# Designing a minibinder against CheW

The surface at issue is built mainly from β-strands, rich in valine and bordered by loops and charged side chains. It belongs to the chemotaxis protein CheW from Novosphingopyxis, and the binder is a 63-residue miniprotein. All structures and binding effects here are computed rather than measured, and they could be mistaken.

Target sequence: MRDLYLVAHIAGTQVAICTQEVESVVSVGEVVPIPAAPRRVAGMFALRSRVVTLIDPTWMVTGKHSRAEEGATAIVAEVGGHVYGFIAEAVEDVVTIPTDWIREAGGIASGWSDLAVGVATMEDRTLLVVRLENFITAPRRLAA

Starting binder: MELILEIITRSGTTFELFRVTDENGDDRYYIVETDPDGDESVVYDPRSSSRAWRAFRRLARAR

The predicted pose of the binder on its target:
Amino acid sequence: MRDLYLVAHIAGTQVAICTQEVESVVSVGEVVPIPAAPRRVAGMFALRSRVVTLIDPTWMVTGKHSRAEEGATAIVAEVGGHVYGFIAEAVEDVVTIPTDWIREAGGIASGWSDLAVGVATMEDRTLLVVRLENFITAPRRLAA
Amino acid sequence: MELILEIITRSGTTFELFRVTDENGDDRYYIVETDPDGDESVVYDPRSSSRAWRAFRRLARAR
């Protein structure tokens, strides 16, 4: 019902991600590039004893790559039994968002249309509610 | 006791934000800092979840 949401800045947009989806927020160390990987994949890095596939959500939204370099902030989550890191420009806050405050995401900007699941209206700001799995499963839709 | 969020800094220090729901359904929050050597310390703000989150955010940004 009501739960905590991670507030992040992705592709120039403030987004809210249910903390139940999030395993950790990390500062990424050495990124190993994967030359033949899909464009959404920025590379991989080691997290403790696991290899994490690094995803570039900015590519999915804008068609332009973010900087996937050492020191980047990544949101780590398990999707479909696999561990992914999602590059974020910033992780800003953790807030409680009652479910009743989240409205269906009709008429969202084209880059987010397959990624966002709702819009949360807070006291002084609007947050785009996203599910991290959508960056993995959504079709890549570019406005040309 | 529920782990809400974990932050891992470049130095290897981790901060974990926990939520504990008491018998009355009231939530409380506390922070566990673990240094790279594995030593743990508890940083706790008993006044409210908002203060716990502000402390958590400040600690995470400092590292």

The starting binder has no reliably modelled position on the target. Each trial makes substitutions in the working design, meaning the best binder so far, and is compared with it.

## The binder's strands and helix

Trial 1. Does binding get worse or better with Ile7Asn + Ile8Val, both in the binder's first strand?

Prediction: Worse, most likely. Asparagine makes position 7 polar and valine shortens position 8, but neither design settles on the target, so contacts cannot explain the difference.

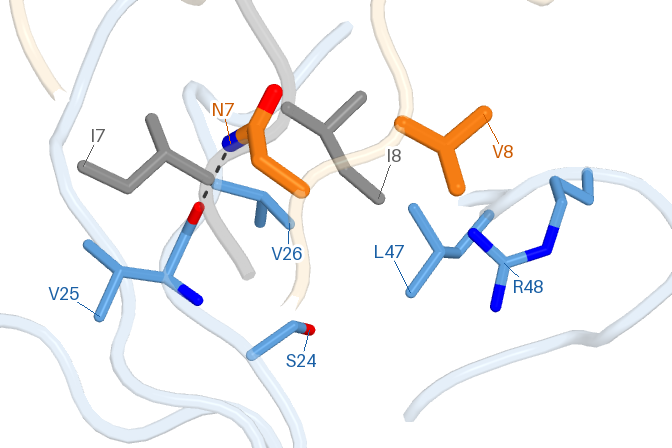
Ile7Asn + Ile8Val near target Ser24, Val25, Val26, Leu47 and Arg48, with old side chains gray, new ones orange and target residues blue. In every panel, a dashed line is a polar contact in that particular model; the discussion ignores those that don't recur across predictions.

Trial 2. Would Ile4Leu + Leu5Arg, earlier in that strand, tighten or loosen the grip on the target?

Prediction: Loosen it. One hydrophobic side chain changes shape and another gives way to a charge. Again there is no dependable complex to interpret.

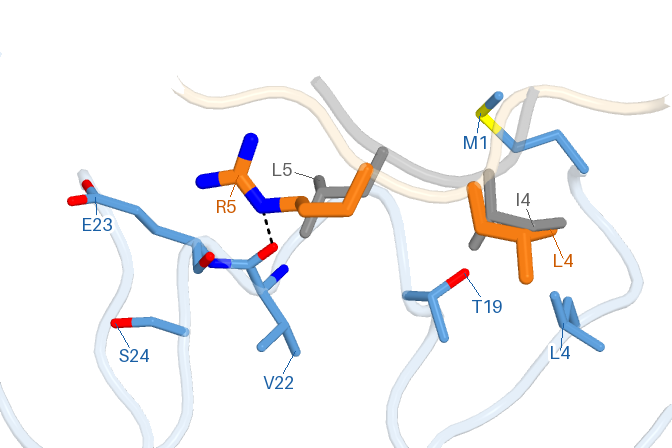
Ile4Leu + Leu5Arg near target Leu4, Thr19 and Val22, with the old binder laid onto the new pose.

Trial 3. Should Glu6Phe + Arg19Lys, in the first and second strands, be considered a gain-of-binding variant?

Prediction: No, it loses binding. An aromatic ring replaces an acid and one base replaces another, yet the binder's placement remains uncertain and the cause unknown.

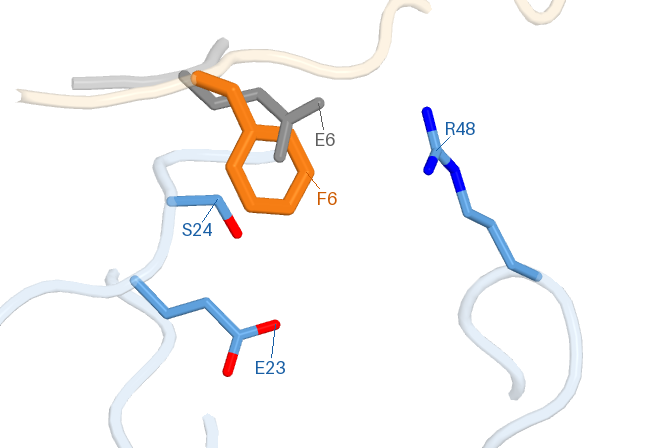
Glu6Phe near target Glu23, Ser24 and Arg48.

Trial 4. Is Ile7Trp + Arg10Leu + Trp53Phe, spanning the first strand, the following loop and the helix, a better binder than the starting design?

Prediction: Yes, far better. A well-defined complex appears. Binder Trp7 lies against target Val25 and Val91 and hydrogen-bonds to Ser27, while binder Leu10 rests on target Ser27 and Val28. From the helix, Phe53 covers target Leu6 and the stretch from Val91 to Val94.

Broad rings plausibly suit this surface because they can bury several short hydrophobic side chains at once, though no substitution can take sole credit. All three enter the working design.

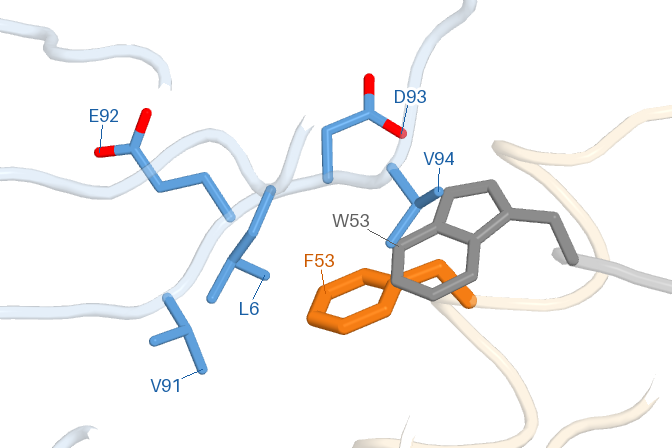
Trp53Phe beside target Leu6, Val91, Glu92, Asp93 and Val94.

Trial 5. What is the binding consequence of Trp7Phe + Thr9Ala in the first strand?

Prediction: Decline. Phe7 keeps target Val25 but no longer reaches Val91, and it has no ring NH to offer Ser27. Binder Thr9 only grazes target Ser27, so the smaller ring is the likelier cause.

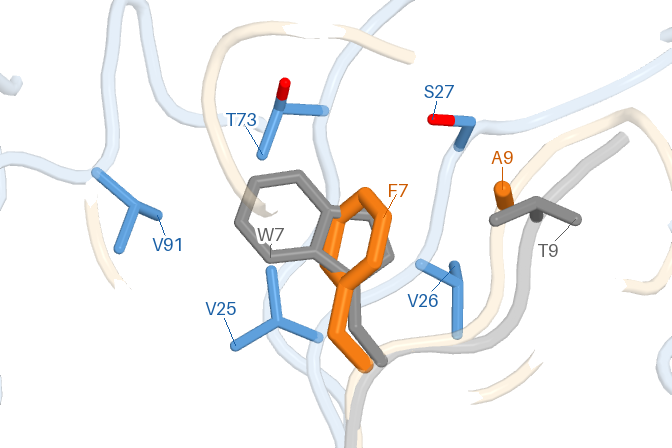
Trp7Phe + Thr9Ala near target Val25, Ser27 and Val91.

## Around target Arg48

Trial 6. Does Glu6Arg + Leu10Gln + Thr14Ile, across the first two strands and their loop, weaken the interaction?

Prediction: No, it is essentially unaffected. Binder Arg6 gives up the glutamate's salt bridge to target Arg48 but hydrogen-bonds to the backbone of Glu23. Gln10 trades packing for a hydrogen bond to the target's Val28 backbone, and Ile14 leans on target Arg48. Gains and losses may cancel, and the working design stays as it is.

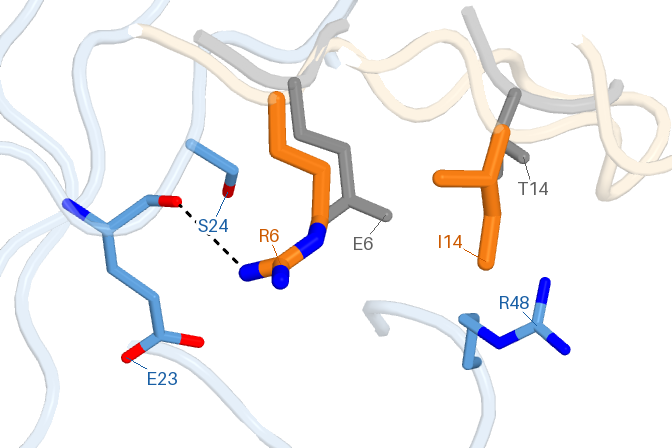
Glu6Arg + Thr14Ile near target Glu23, Ser24 and Arg48.

Trial 7. Is binding worse or better with Ile8Met in the first strand + Ser49Ala + Phe53Ile in the helix?

Prediction: Much worse, most likely. The variant has no trustworthy pose. In the working design, Ile8 pairs its backbone with target Val25 and Ser27 while its side chain meets Ser24, Val26, Leu47 and Arg48. Binder Ser49 hydrogen-bonds to the target's Val94 backbone. Reshaping Ile8 while removing that hydroxyl and the Phe53 ring probably disturbs strand and helix together.

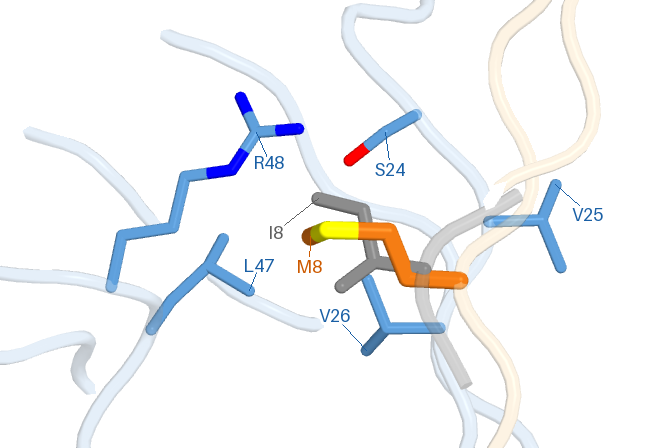
Ile8Met near target Ser24, Val26, Leu47 and Arg48.

Trial 8. Would Glu6Arg in the first strand + Arg61Leu near the helix's end tighten or loosen the grip?

Prediction: Tighten it. Binder Arg6 retains contact with target Ser24 and backbone pairing with Val25. The salt bridge to target Arg48 goes, but that arginine now hydrogen-bonds to binder Thr14 and the Gly12 backbone.

Removing the acid may free Arg48 for these partners, a gain that Ile14 in trial 6 could not fully share. Position 61 has no lasting target contact, though an indirect effect is possible. Both substitutions are carried forward.

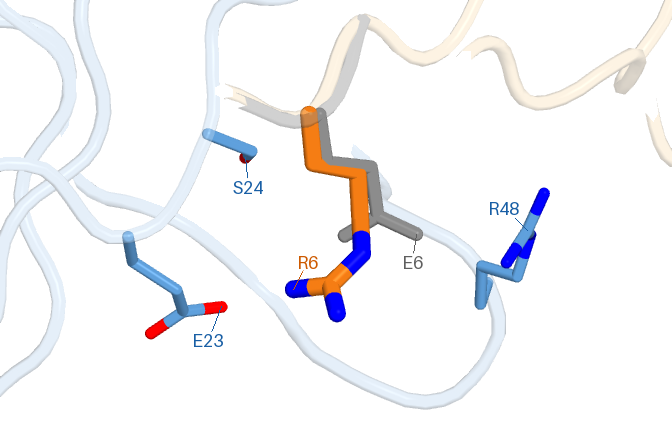
Glu6Arg beside target Glu23, Ser24 and Arg48.

Trial 9. Does Thr14Ile + Thr21Ile in the second strand + Leu59His in the helix count as a gain of binding?

Prediction: No, it loses binding. Ile14 lacks threonine's hydroxyl and only brushes target Arg48, which also loses its contacts with binder Gly12 and Ile8. Positions 21 and 59 stay off the target. Thr14Ile is the likely cause, since it now removes a hydrogen bond that had not yet formed in the working design of trial 6.

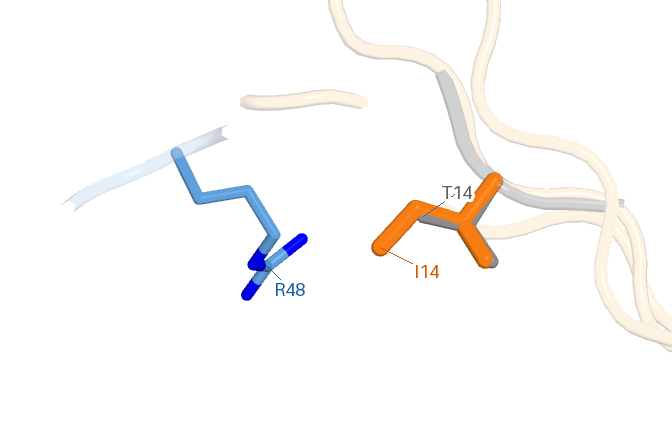
Thr14Ile beside target Arg48.

## The target's strands and N-terminus

Trial 10. Is Trp7Tyr + Leu10Ile, in the first strand and loop, a better binder than the working design?

Prediction: No, a far poorer one. Tyr7 preserves the contact with target Val25 and the hydrogen bond to Ser27, yet misses Val91. Ile10 loses target Val28, and binder Phe53 slips off target Leu6. Keeping the hydrogen bond is apparently not enough, and tryptophan's reach may matter more.

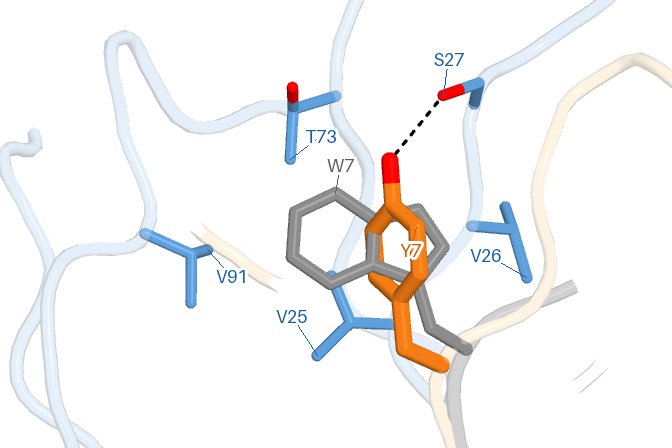
Trp7Tyr near target Val25, Ser27 and Val91.

Trial 11. What verdict describes binding after Arg19Asp in the second strand + Arg54Tyr in the helix?

Prediction: Decline. Binder Arg19 forms a salt bridge with target Asp3 and lies against Leu4. Asp19 does neither and touches target Met1 instead, plausibly because like charges repel. The bond from binder Ser49 to target Val94 also disappears. Position 54 makes no consistent contact in either design.

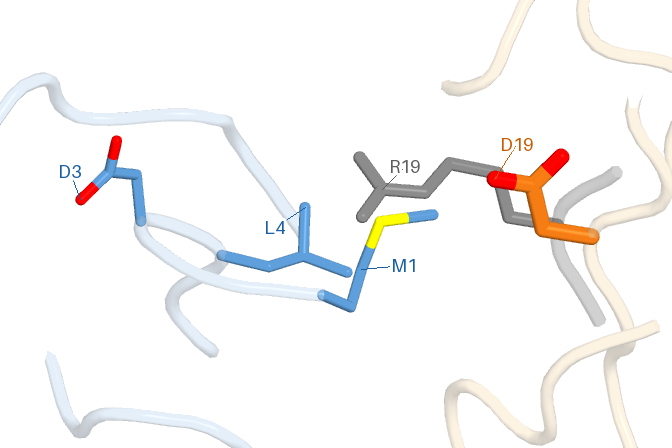
Arg19Asp near target Met1, Asp3 and Leu4.

Trial 12. Does Trp7Leu + Ile8Tyr in the first strand + Phe53Asn in the helix weaken the interaction?

Prediction: Yes, greatly. The binder can no longer be placed with confidence. Both rings that reach target Val91 are gone, and a bulky tyrosine replaces the isoleucine fitted against target Leu47 and Arg48. Any of these could contribute.

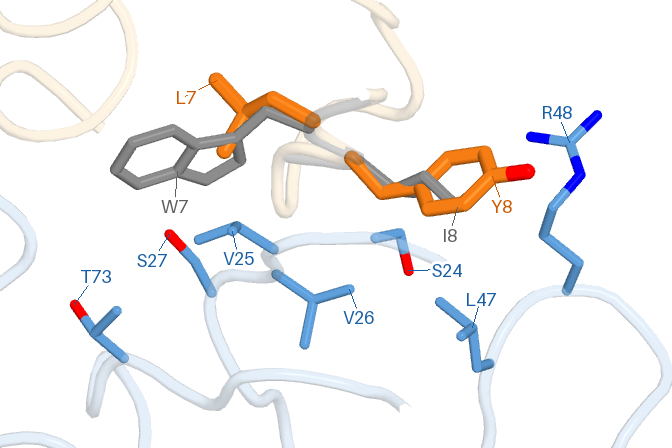
Trp7Leu + Ile8Tyr near target Val25, Ser27, Leu47 and Arg48.

Trial 13. Does binding get worse or better with Arg6His in the first strand + Ser49Gly in the helix?

Prediction: Much worse, most likely. His6 keeps arginine's contacts with target Ser24 and Val25, but binder Gly12 and Thr14 let go of target Arg48. Gly49 loses the hydrogen bond to the target's Val94 backbone, and glycine also tends to destabilize helices. The damage may therefore come from both sites.

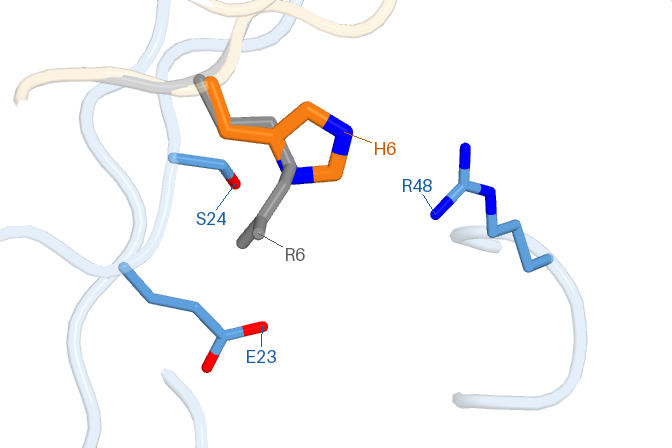
Arg6His beside target Glu23, Ser24 and Arg48.

Trial 14. Would Trp7Thr + Arg19Leu, in the first and second strands, tighten or loosen the grip?

Prediction: Loosen it sharply. No convincing complex remains. Threonine is presumably too short to span target Val25 and Val91, and leucine cannot form a salt bridge with target Asp3.

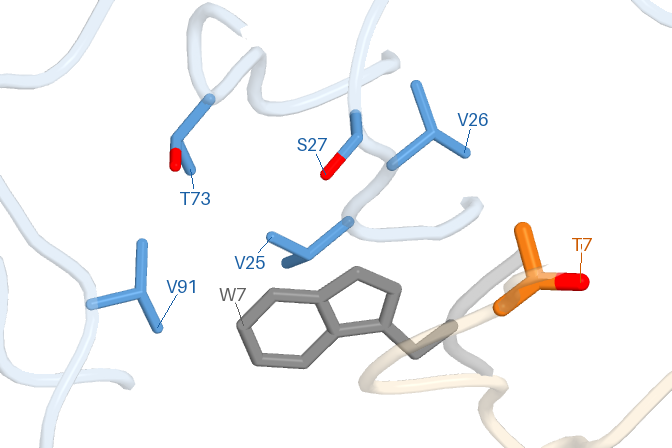
Trp7Thr near target Val25, Ser27 and Val91.

## The helix and the strands beside it

Trial 15. Should Ile4Thr + Arg19Tyr in the strands + Phe53Tyr in the helix be considered a gain-of-binding variant?

Prediction: No, it loses a great deal of binding. Thr4 makes only glancing contact with target Leu4, and Tyr19 leaves target Asp3 and Leu4 for Arg2. Tyr53 holds target Glu92 through Val94 but loses Leu6 and Val91. Its hydroxyl may be unwelcome in that hydrophobic spot, although the other losses could matter as much.

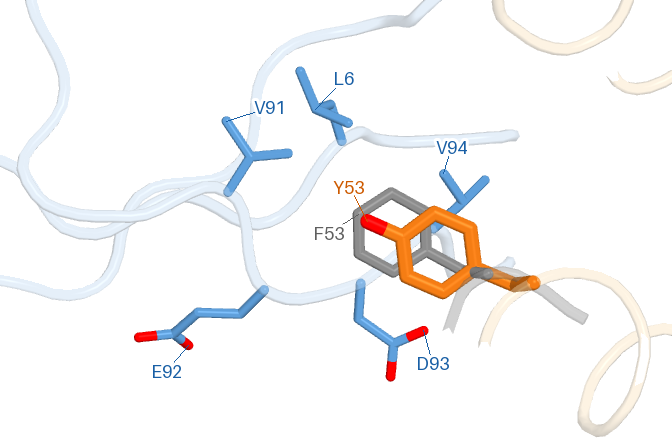
Phe53Tyr beside target Leu6 and Val91 through Val94.

Trial 16. Is Trp7Met in the first strand + Phe53Met in the helix a better binder than the working design?

Prediction: No, a far poorer one. Met7 touches only target Val25, and Met53 only target Asp93 and Val94. Neither reaches Val91. Since methionine is hydrophobic too, the result suggests that ring shape and breadth matter at one or both positions.

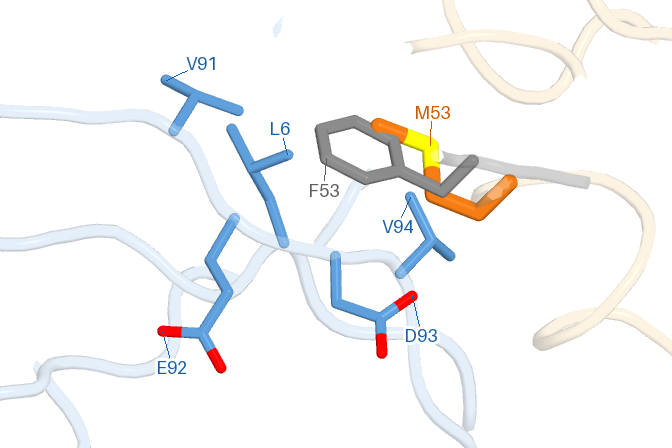
Phe53Met beside target Leu6 and Val91 through Val94.

Trial 17. What does Arg19Lys in the second strand + Phe53His in the helix do to binding?

Prediction: Decline, and a steep one. The modelled placement becomes unreliable. Lysine keeps the charge but may not reproduce arginine's pairing with target Asp3. Histidine offers a smaller, more polar ring to target Leu6 and Val91. Their effects cannot be separated.

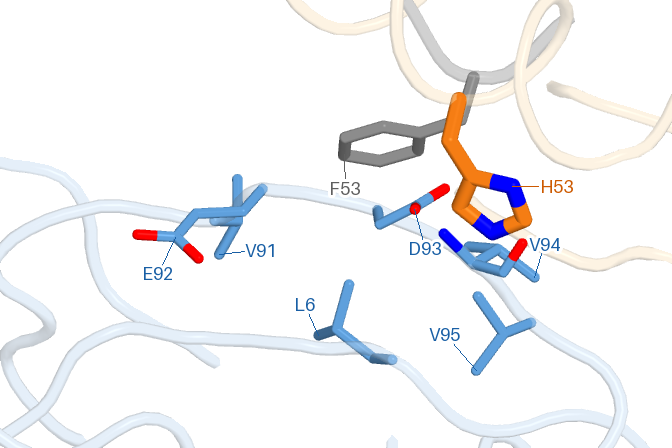
Phe53His near target Leu6 and Val91 through Val95, with the variant laid onto the working design's pose.

Trial 18. Does Leu5Met + Trp7Leu in the first strand + Phe53Ser in the helix weaken the interaction?

Prediction: Yes, severely. Met5 adds target Leu6 and Thr19 to leucine's contacts with Val22 and Val94. However, Leu7 retains only target Val25, and Ser53 exchanges all the ring's packing for a hydrogen bond to the target's Val94 backbone. The new contacts appear unable to replace the aromatic ones.

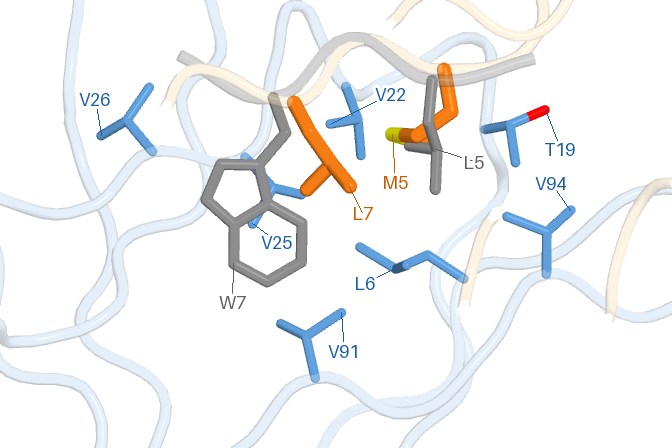
Leu5Met + Trp7Leu near target Leu6, Thr19, Val22, Val25, Val91 and Val94.

Trial 19. Is binding worse or better with Thr9Ala in the first strand + Phe56Met in the helix?

Prediction: Better, most likely. Ala9 skims target Ser27 just as threonine does, and position 56 has no persistent target contact, so direct contacts do not explain the gain. The fit shifts elsewhere: binder Leu5 moves from target Val94 to Val25, Ile8 picks up target Val26, and Ser49 packs against target Val94. Both substitutions are kept, and Ala9's presence here supports blaming Trp7Phe in trial 5.

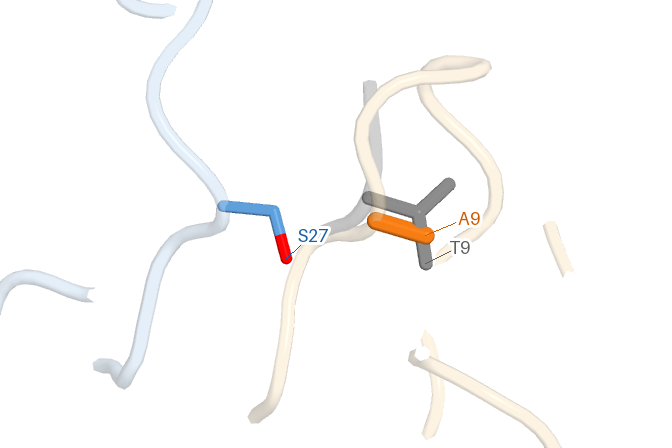
Thr9Ala beside target Ser27.

## What CheW wants from a binder

The best design overall comes from trial 19 and carries Glu6Arg + Ile7Trp + Thr9Ala + Arg10Leu + Trp53Phe + Phe56Met + Arg61Leu. It is predicted to bind far better than the start, with a confidently modelled interface.

Final binder: MELILRWIALSGTTFELFRVTDENGDDRYYIVETDPDGDESVVYDPRSSSRAFRAMRRLALAR

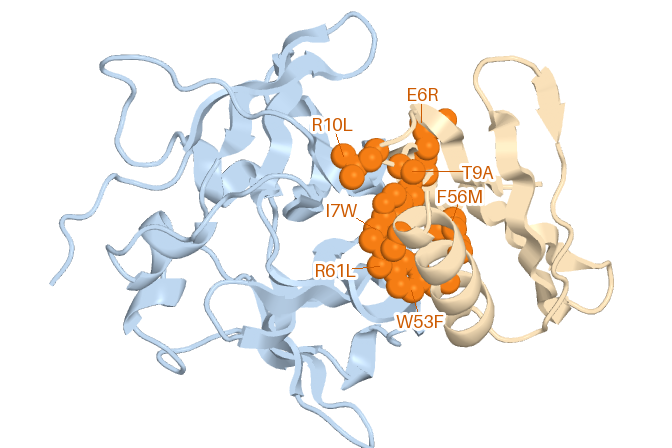
The whole final complex, with the target pale blue, the binder pale orange and side chains that differ from the start as orange spheres.

The predictions favor a binder strand that pairs its backbone with target Val25 and Ser27, supported by hydrophobic Ile4, Leu5 and Ile8. They favor two aromatic anchors meeting at target Val91: Trp7, which also covers Val25, and Phe53, which spans Leu6 and Val91 through Val94. Every variant that replaces either anchor is predicted to bind worse, although each includes other substitutions.

Around this core, the favored binder residues are polar: Arg19 for target Asp3, Thr14 and the Gly12 backbone for target Arg48, and Ser49 for the Val94 backbone. Arginine appears to suit binder position 6, while position 10 seems to tolerate glutamine as well as leucine. In the final model, binder Ser50 and Arg54 also engage target Asp93, and Arg57 bonds to the backbone of Val91 and Glu92.

The changes to avoid, on these predictions, are smaller or more polar replacements for the anchors, an acid facing target Asp3, and removal of the hydroxyls at binder positions 14 and 49 once their hydrogen bonds are in place.